User: The target is an N-acetyltransferase domain-containing protein from Streptomyces: MTAMQTRHARPDDAAAVAGVHVRSWQVAFSGLVPQHYLDAMTPSREEPAWKTRIAAARWPALGVLVAETEAGIVGFAGFGPSEGIPAIAETGTLYAEPEVWGTGIGKQLMLATMATLERADYTQASNC

The starting binder is a nanobody: DVQLVESGGGVVQPGGSLRLSCVASGYIYHLFLMGWYRQAPGKEREKVAHIILGGPPNYADSAKGRFTISRDESKNTVYLQMNSLRPEDTAAYYCRARDPITLESYWGQGTLVTVSS

Modelled complex:
């Protein structure tokens, strides 16, 4: 089992989070979406939006968790209130580097997300 | 920079069927979550159905058993097959896509569905 810790994302993690997001999409959705769209995704294009999202965190109700190993950030999970329904949480962004798929890191991220949401005052959570 | 164009609305008798289409163009990662909403005159906009990439469809109670959402990723298109239409389904139907990073929504201009005899 790879040694891994989850923690709150910081704004300086934005580049790494964008990298995980882009690489995960490019592998996971190959053959499912047009290739030219996947080819246009770059971490540098996404990084400013990720920095803004991470900086807007309001723990435990809204935030981004990262999974970190000795190799750096290998996964993340984003969560927050569902659009238009503040009492319902949404866990719509959970991604990991392709090379760690099947190692249990995704499950560890989901468990950490659920534990965080239990400390918030949501009445239920949905996976989006 | 994302554009959504709905089509397929029209006038149909009760019990009839329509298939709505929504074609997305622009920056494609907005295809992660797509869905259909409707707004009848004098009422608030309400969800009909949504579908996320790689996930199962999700339906409002009013749509279950009668409507089917599907998507064709090769055409950047999401569909709403509406069967057994009723007068209360009369509304403007809007396509939605949500930005997976900012969580903001993009909306189409709508397509009108009228169910009347």
């Amino acid at each position: 089992m790879t040694a891994m810790q989850t923690r709150h994302a910081r704004p300086d993690d934005a580049a790494a989070v964008a990298g995980v997001h882009v690489r995960s999409w490019q592998v996971a959705f190959s053959g499912l979406v047009p290739q030219h769209y996947l080819d246009a995704m770059t971490p540098s294009r996404e990084e400013p939006a990720w920095k803004t999202r991470i900086a807007a965190a309001r723990w435990p109700a809204l935030g981004v968790l990262v999974a970190e190993t000795e190799a750096g950030i290998v996964g993340f999970a984003g969560f927050g209130p569902s659009e238009g329904i503040p009492a319902i949480a949404e866990t719509g962004t959970l991604y990991a580097e392709p090379e760690v798929w099947g190692t249990g890191i995704g499950k560890q991220l989901m468990l950490a997300t659920m534990a965080t949401l239990e400390r918030a005052d949501y009445t239920q959570a949905s996976n989006c | 920079d994302v554009q959504l164009v709905e089509s397929g609305g029209g006038v149909v008798q009760p019990g009839g069927s329509l298939r709505l289409s929504c074609v997305a163009s622009g920056y494609i990662y907005h295809l992660f979550l797509m869905g259909w909403y409707r707004q009848a005159p004098g009422k608030e906009r309400e969800k009909v159905a949504h579908i996320i990439l790689g996930g199962p469809p999700n339906y409002a109670d009013s749509a279950k058993g009668r409507f089917t959402i599907s998507r064709d990723e090769s055409k950047n298109t999401v569909y709403l097959q509406m069967n057994s239409l009723r007068p209360e389904d009369t509304a403007a139907y809007y396509c939605r896509a949500r930005d997976p990073i900012t969580l903001e929504s993009y909306w189409g201009q709508g397509t009108l569905v009228t169910v009347s005899s």

Where do they meet?

Reply: Numbering is sequential along each chain, with no antibody scheme. Binder CDR1 and CDR2 cover a hydrophobic patch formed by target W25, F29, V33 and Y37. In CDR3, binder I101 nestles among target H21, E46, A49 and W50, and binder L103 rests against target R53. Binder R96 and R98 form salt bridges with target E83 and E90, respectively. All structures and effects on binding here are computed, not measured.

User: What happens with I28V+L53I+I101L?

Reply: This candidate ranks lower, so the starting design remains the reference, the best so far. Originally, binder I28 touches target Y37, binder L53 covers target W25, F29 and V33, and binder I101 fits beside target W50. The mutations keep these side chains hydrophobic but alter size or branching, which suggests that shape matters. No reliable bound arrangement emerges, so the new contacts are unknown.

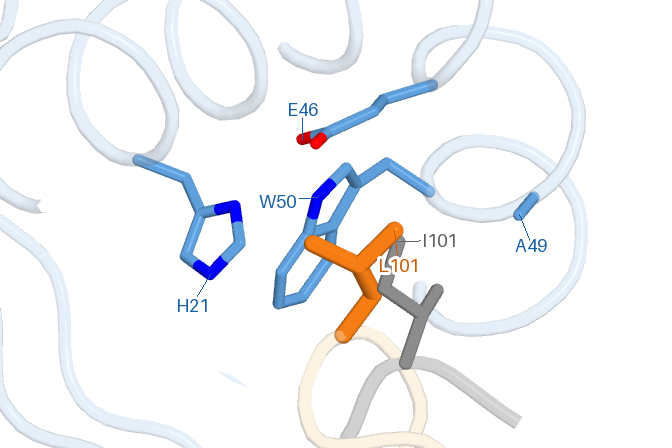
Binder I101L beside target H21, E46, A49 and W50, with the old side chain gray, the new one orange and target residues blue. These views use one predicted model apiece and draw its polar contacts as dashes; the discussion ignores those that don't recur across predictions.

User: And G26N+P100A?

Reply: The pair is predicted to be damaging. Binder G26 has no consistent target contact, while binder P100 makes a backbone hydrogen bond to target R53. The candidate cannot be placed with confidence. Glycine permits unusual backbone angles and proline restricts them, so either mutation might disturb a loop.

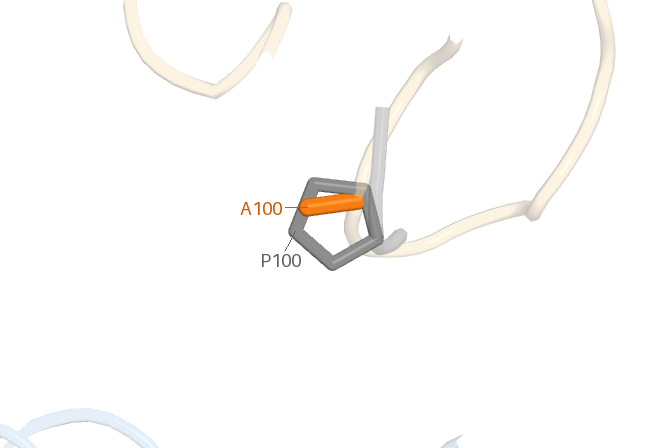
The binder mutation P100A in close-up.

User: How does Y27F+I28H+L103W fare?

Reply: It ranks far higher and becomes the reference. Where binder L103 meets only target R53, the tryptophan also reaches target L62, G78, F79, G80, E90, T91 and G92, and hydrogen-bonds to the backbone of target P81. A broad ring with an NH donor suits this surface, where glycines leave the backbone accessible.

Binder position 27 loses its faint contacts, and binder H28 only grazes target Y37. The whole nanobody shifts: binder H30 settles on target W25, V33 and P34, while binder Y29 and F32 leave target W25. The tryptophan is a plausible contributor, but the mutations arrive together and share the credit.

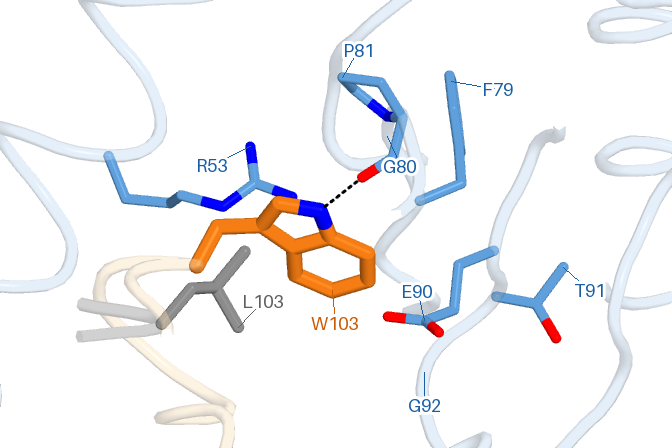
Binder L103W with target R53, F79, G80, P81, E90, T91 and G92.

User: What about Y29F+P100Q?

Reply: This is predicted to be advantageous, and both mutations carry forward. Binder position 29 has no stable target contact with either ring. Binder P100 brushes target W50, and the glutamine extends that light touch to target G92 and T93. Elsewhere, binder S105 gains a hydrogen bond to target E83, while binder L31 and W107 leave target H21 and E83, respectively. These mixed changes do not clearly explain the gain.

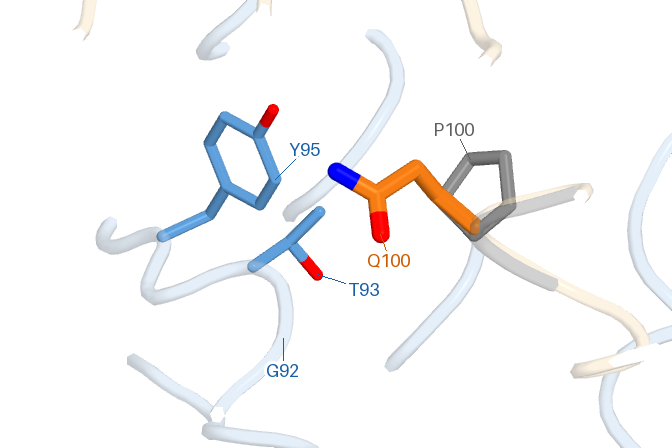
Binder P100Q near target G92, T93 and Y95.

User: What does L53F do?

Reply: L53F ranks far lower than the reference. The leucine lies against target W25 and F29, and phenylalanine keeps both while adding target V33. However, CDR1 contacts present in the current reference disappear: binder F27's packing and H28's hydrogen bond with target Y37, and binder H30's contact with target P34. The larger ring may fit locally at the cost of displacing the neighboring loop.

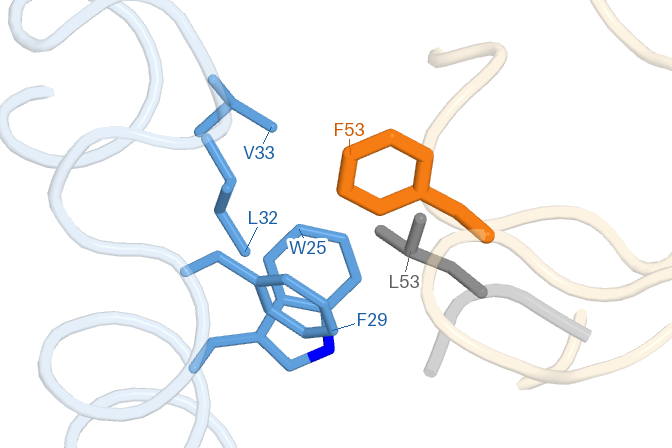
Binder L53F with target W25, F29, L32 and V33.

User: And S105G?

Reply: It is predicted to be tolerated, ranking about level, and the reference keeps serine. Glycine gives up the hydrogen bond and packing with target E83, while binder I52 and Q100 gain contacts with target T93. Either the serine's bond is worth little or those gains offset it.

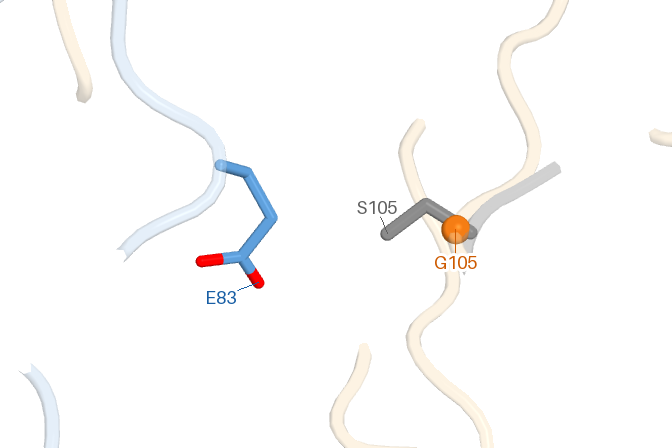
Binder S105G next to target E83.

User: How about H50Y+G54S+N58L?

Reply: That combination is predicted to be severely damaging. In the reference, binder H50 skims target S126, N127 and C128, binder G54 lies at the edge of target F29, and binder N58 hydrogen-bonds to the backbone of target N127. Leucine's side chain cannot make that bond, and the other mutations add bulk near the target. Either could matter, but the candidate has no dependable pose to inspect.

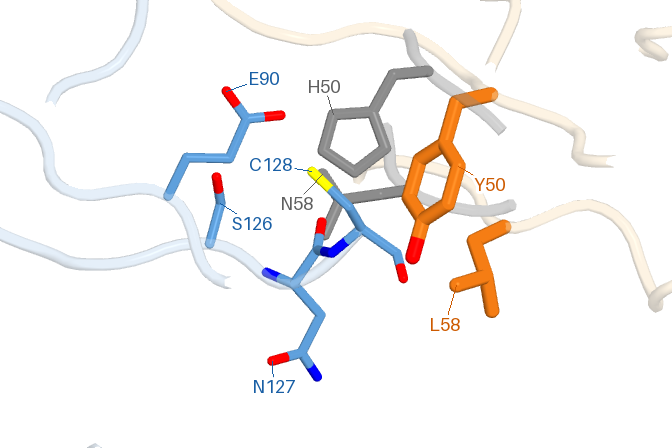
Binder H50Y and N58L with target E90, S126, N127 and C128.

User: What comes of L31N+R96H?

Reply: The candidate ranks lower and is set aside. Binder L31 presses against target W25, whereas the polar asparagine only grazes target H21, W25 and Y37. At binder position 96, a salt bridge to target E90 gives way to histidine packing against target E83. Binder H28 also loses its hydrogen bond to target Y37. Reduced hydrophobic contact is a plausible cost, though neither mutation is isolated.

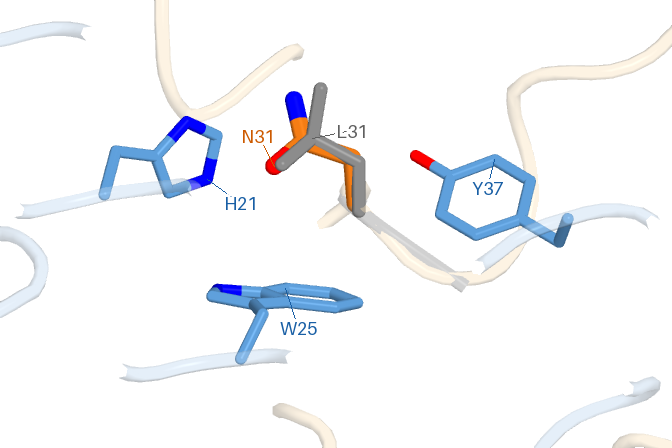
Binder L31N beside target H21, W25 and Y37.

User: And F27I+H30Y+N58Y?

Reply: It ranks far below the reference. Binder F27 lies against target Y37 and A40, but isoleucine finds no lasting contact. Tyrosine at binder position 30 retains target W25 and Y37 while losing target V33 and P34. At binder position 58, the bond to the target N127 backbone becomes a glancing contact with target S126. Every mutated position loses something, so the blame cannot be assigned to one.

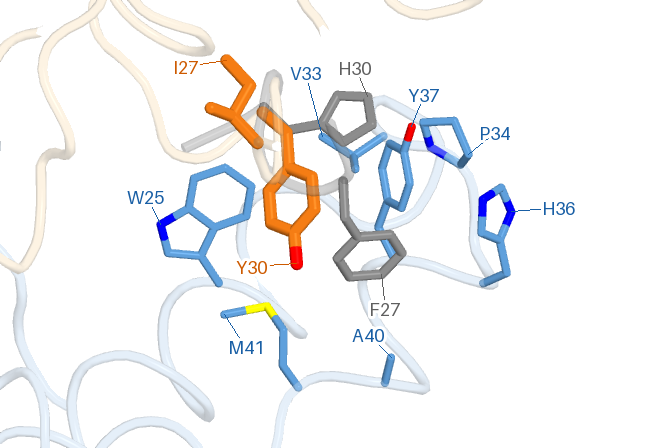
Binder H30Y and F27I with target W25, V33, P34, H36, Y37, A40 and M41.

User: What does R96S do?

Reply: R96S is predicted to be advantageous and joins the reference. It exchanges the salt bridge to target E90 for a hydrogen bond to target E83. Binder L33 now meets target E90 and C128, and the binder's framework Y37 hydrogen-bonds to target S82, although binder K47, N58 and S105 lose hydrogen bonds. A small polar residue may let the surrounding surface settle better than a bulky one, even beside acidic target residues.

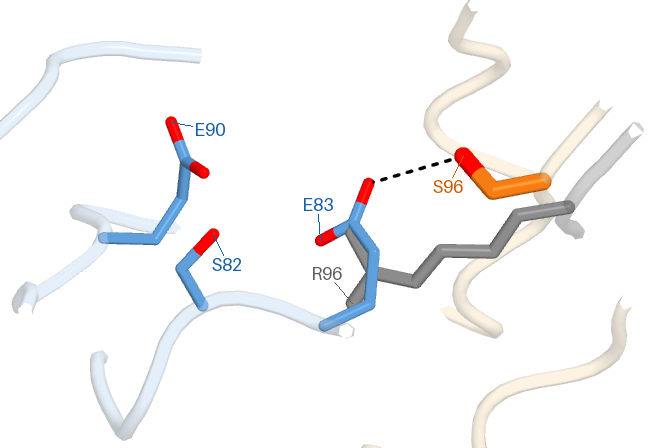
Binder R96S with target S82, E83 and E90.

User: How does H28T compare?

Reply: It ranks lower, so histidine stays. Threonine still touches target Y37 but lacks the histidine's hydrogen bond to it. Binder F27 also loses target Y37 and A40, and binder H30 loses target P34. Histidine's longer reach may allow a bond that positions this whole stretch of CDR1.

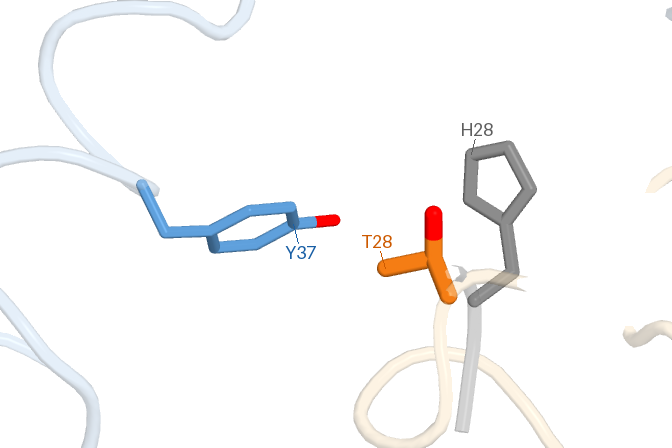
Binder H28T beside target Y37.

User: What about H30K+N58Q+T102K?

Reply: Together they are predicted to be very damaging. Binder H30 fits against target W25, V33, P34 and Y37, while lysine merely brushes the aromatic pair. Binder positions 58 and 102 have marginal contacts before and after, and binder F27 and H28 lose their hold on target Y37. A flexible, charged chain probably suits this patch poorly, although binder K102 near target R53 could also add repulsion.

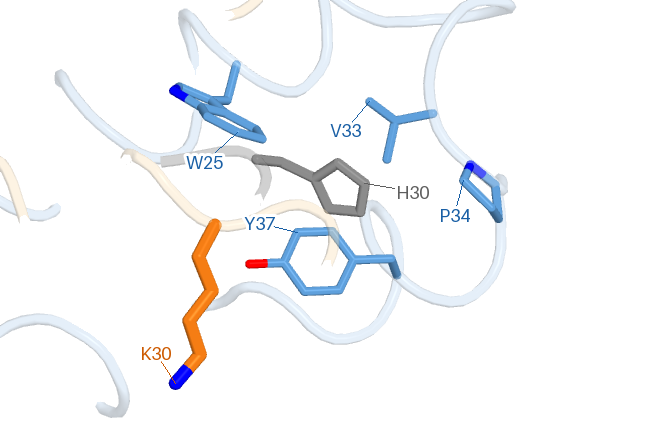
Binder H30K with target W25, V33, P34 and Y37.

User: And H50I+W103Y?

Reply: This candidate ranks far lower. Binder H50 hydrogen-bonds to the target N127 backbone and rests on target C128, whereas isoleucine makes only slight contacts. Tyrosine at binder position 103 bonds to the backbone of target G80 and P81, but loses tryptophan's packing with target F79, E90 and G92. The added hydrogen bonding apparently cannot make up for the combined losses.

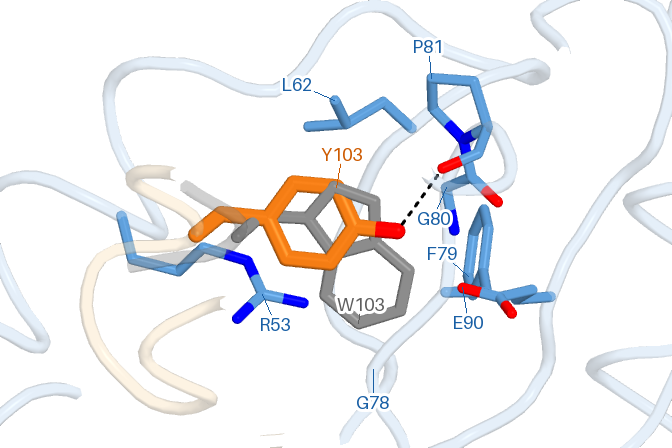
Binder W103Y with target R53, L62, G78, F79, G80, P81 and E90.

User: How does F27Y+H30S+Q100T fare?

Reply: It is predicted to be strongly damaging. Binder position 27 loses target Y37 and A40, and serine at binder position 30 retains only target W25. Threonine at binder position 100 still touches target T93 but lacks glutamine's hydrogen bond to its backbone. The shorter side chains at 30 and 100 may not reach far enough, though the separate effects are unresolved.

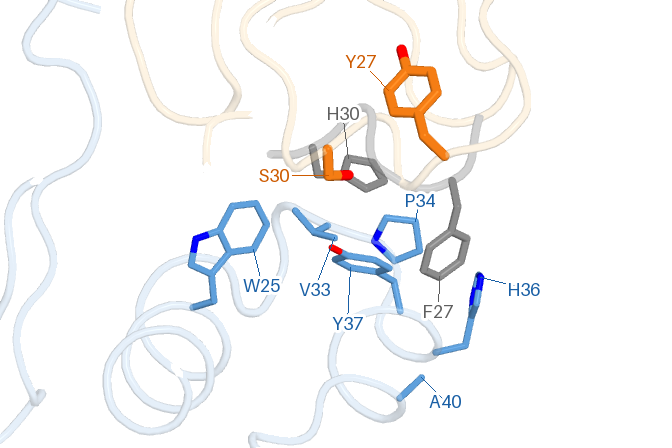
Binder H30S and F27Y with target W25, V33, P34, H36, Y37 and A40.

User: What happens with F27K+L53Y?

Reply: The pair ranks far lower. Lysine at binder position 27 loses the ring's contacts with target Y37 and A40. Tyrosine at binder position 53 keeps target W25, trades target F29 for V33, and bonds to the target L32 backbone. Meanwhile, binder H28 loses its bond to target Y37, and binder H30 leaves target V33 and P34. This resembles L53F, suggesting again that a ring here unsettles CDR1, though F27K may contribute.

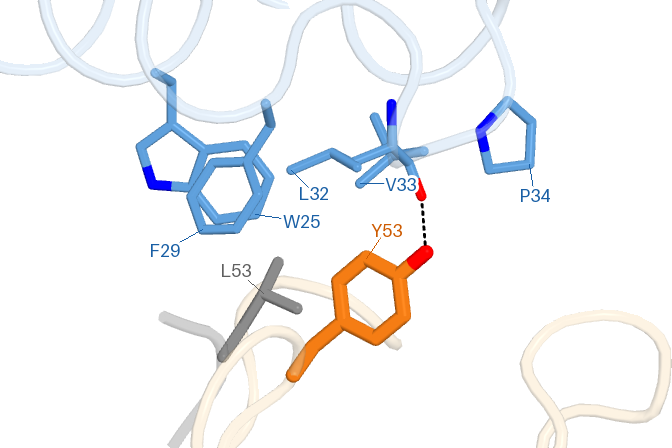
Binder L53Y with target W25, F29, L32, V33 and P34.

User: Which design is best overall?

Reply: The one carrying Y27F+I28H+Y29F+R96S+P100Q+L103W, which ranks far above the start and has a confidently predicted interface. Its sequence is: DVQLVESGGGVVQPGGSLRLSCVASGFHFHLFLMGWYRQAPGKEREKVAHIILGGPPNYADSAKGRFTISRDESKNTVYLQMNSLRPEDTAAYYCSARDQITWESYWGQGTLVTVSS

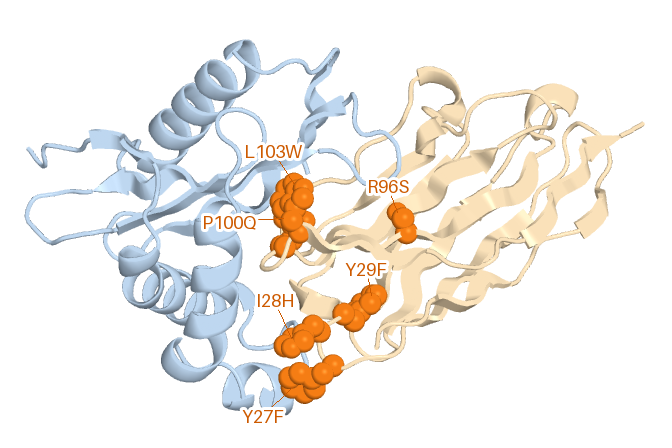
The final complex, with the target pale blue, the binder pale orange and side chains that differ from the start as orange spheres.

User: What does this target want from a binder?

Reply: In CDR3, the predictions favor tryptophan at binder position 103, spanning target R53, L62 and the nearby strands while bonding to the target P81 backbone. Binder I101 supplies hydrophobic packing near target W50, and binder Q100 reaches the target T93 backbone. Around target E83 and E90, they favor a small serine at binder position 96, with binder R98 and K47 providing salt bridges. Binder S105 appears dispensable.

Across the target's W25 to A40 patch, the favored binder residues are aromatic F27, hydrogen-bonding H28, a compact ring at H30, and leucines at 31 and 53. Binder H50 adds a polar ring beside target N127 and C128.

The clearest things to avoid are phenylalanine at binder position 53 and threonine at 28, each predicted to be damaging alone. Replacing binder F27, H30, L31, H50 or W103 also looks unfavorable, though that evidence comes from combined mutations. Overall, the predictions favor side chains that fit their own site while leaving neighboring CDR1 contacts intact.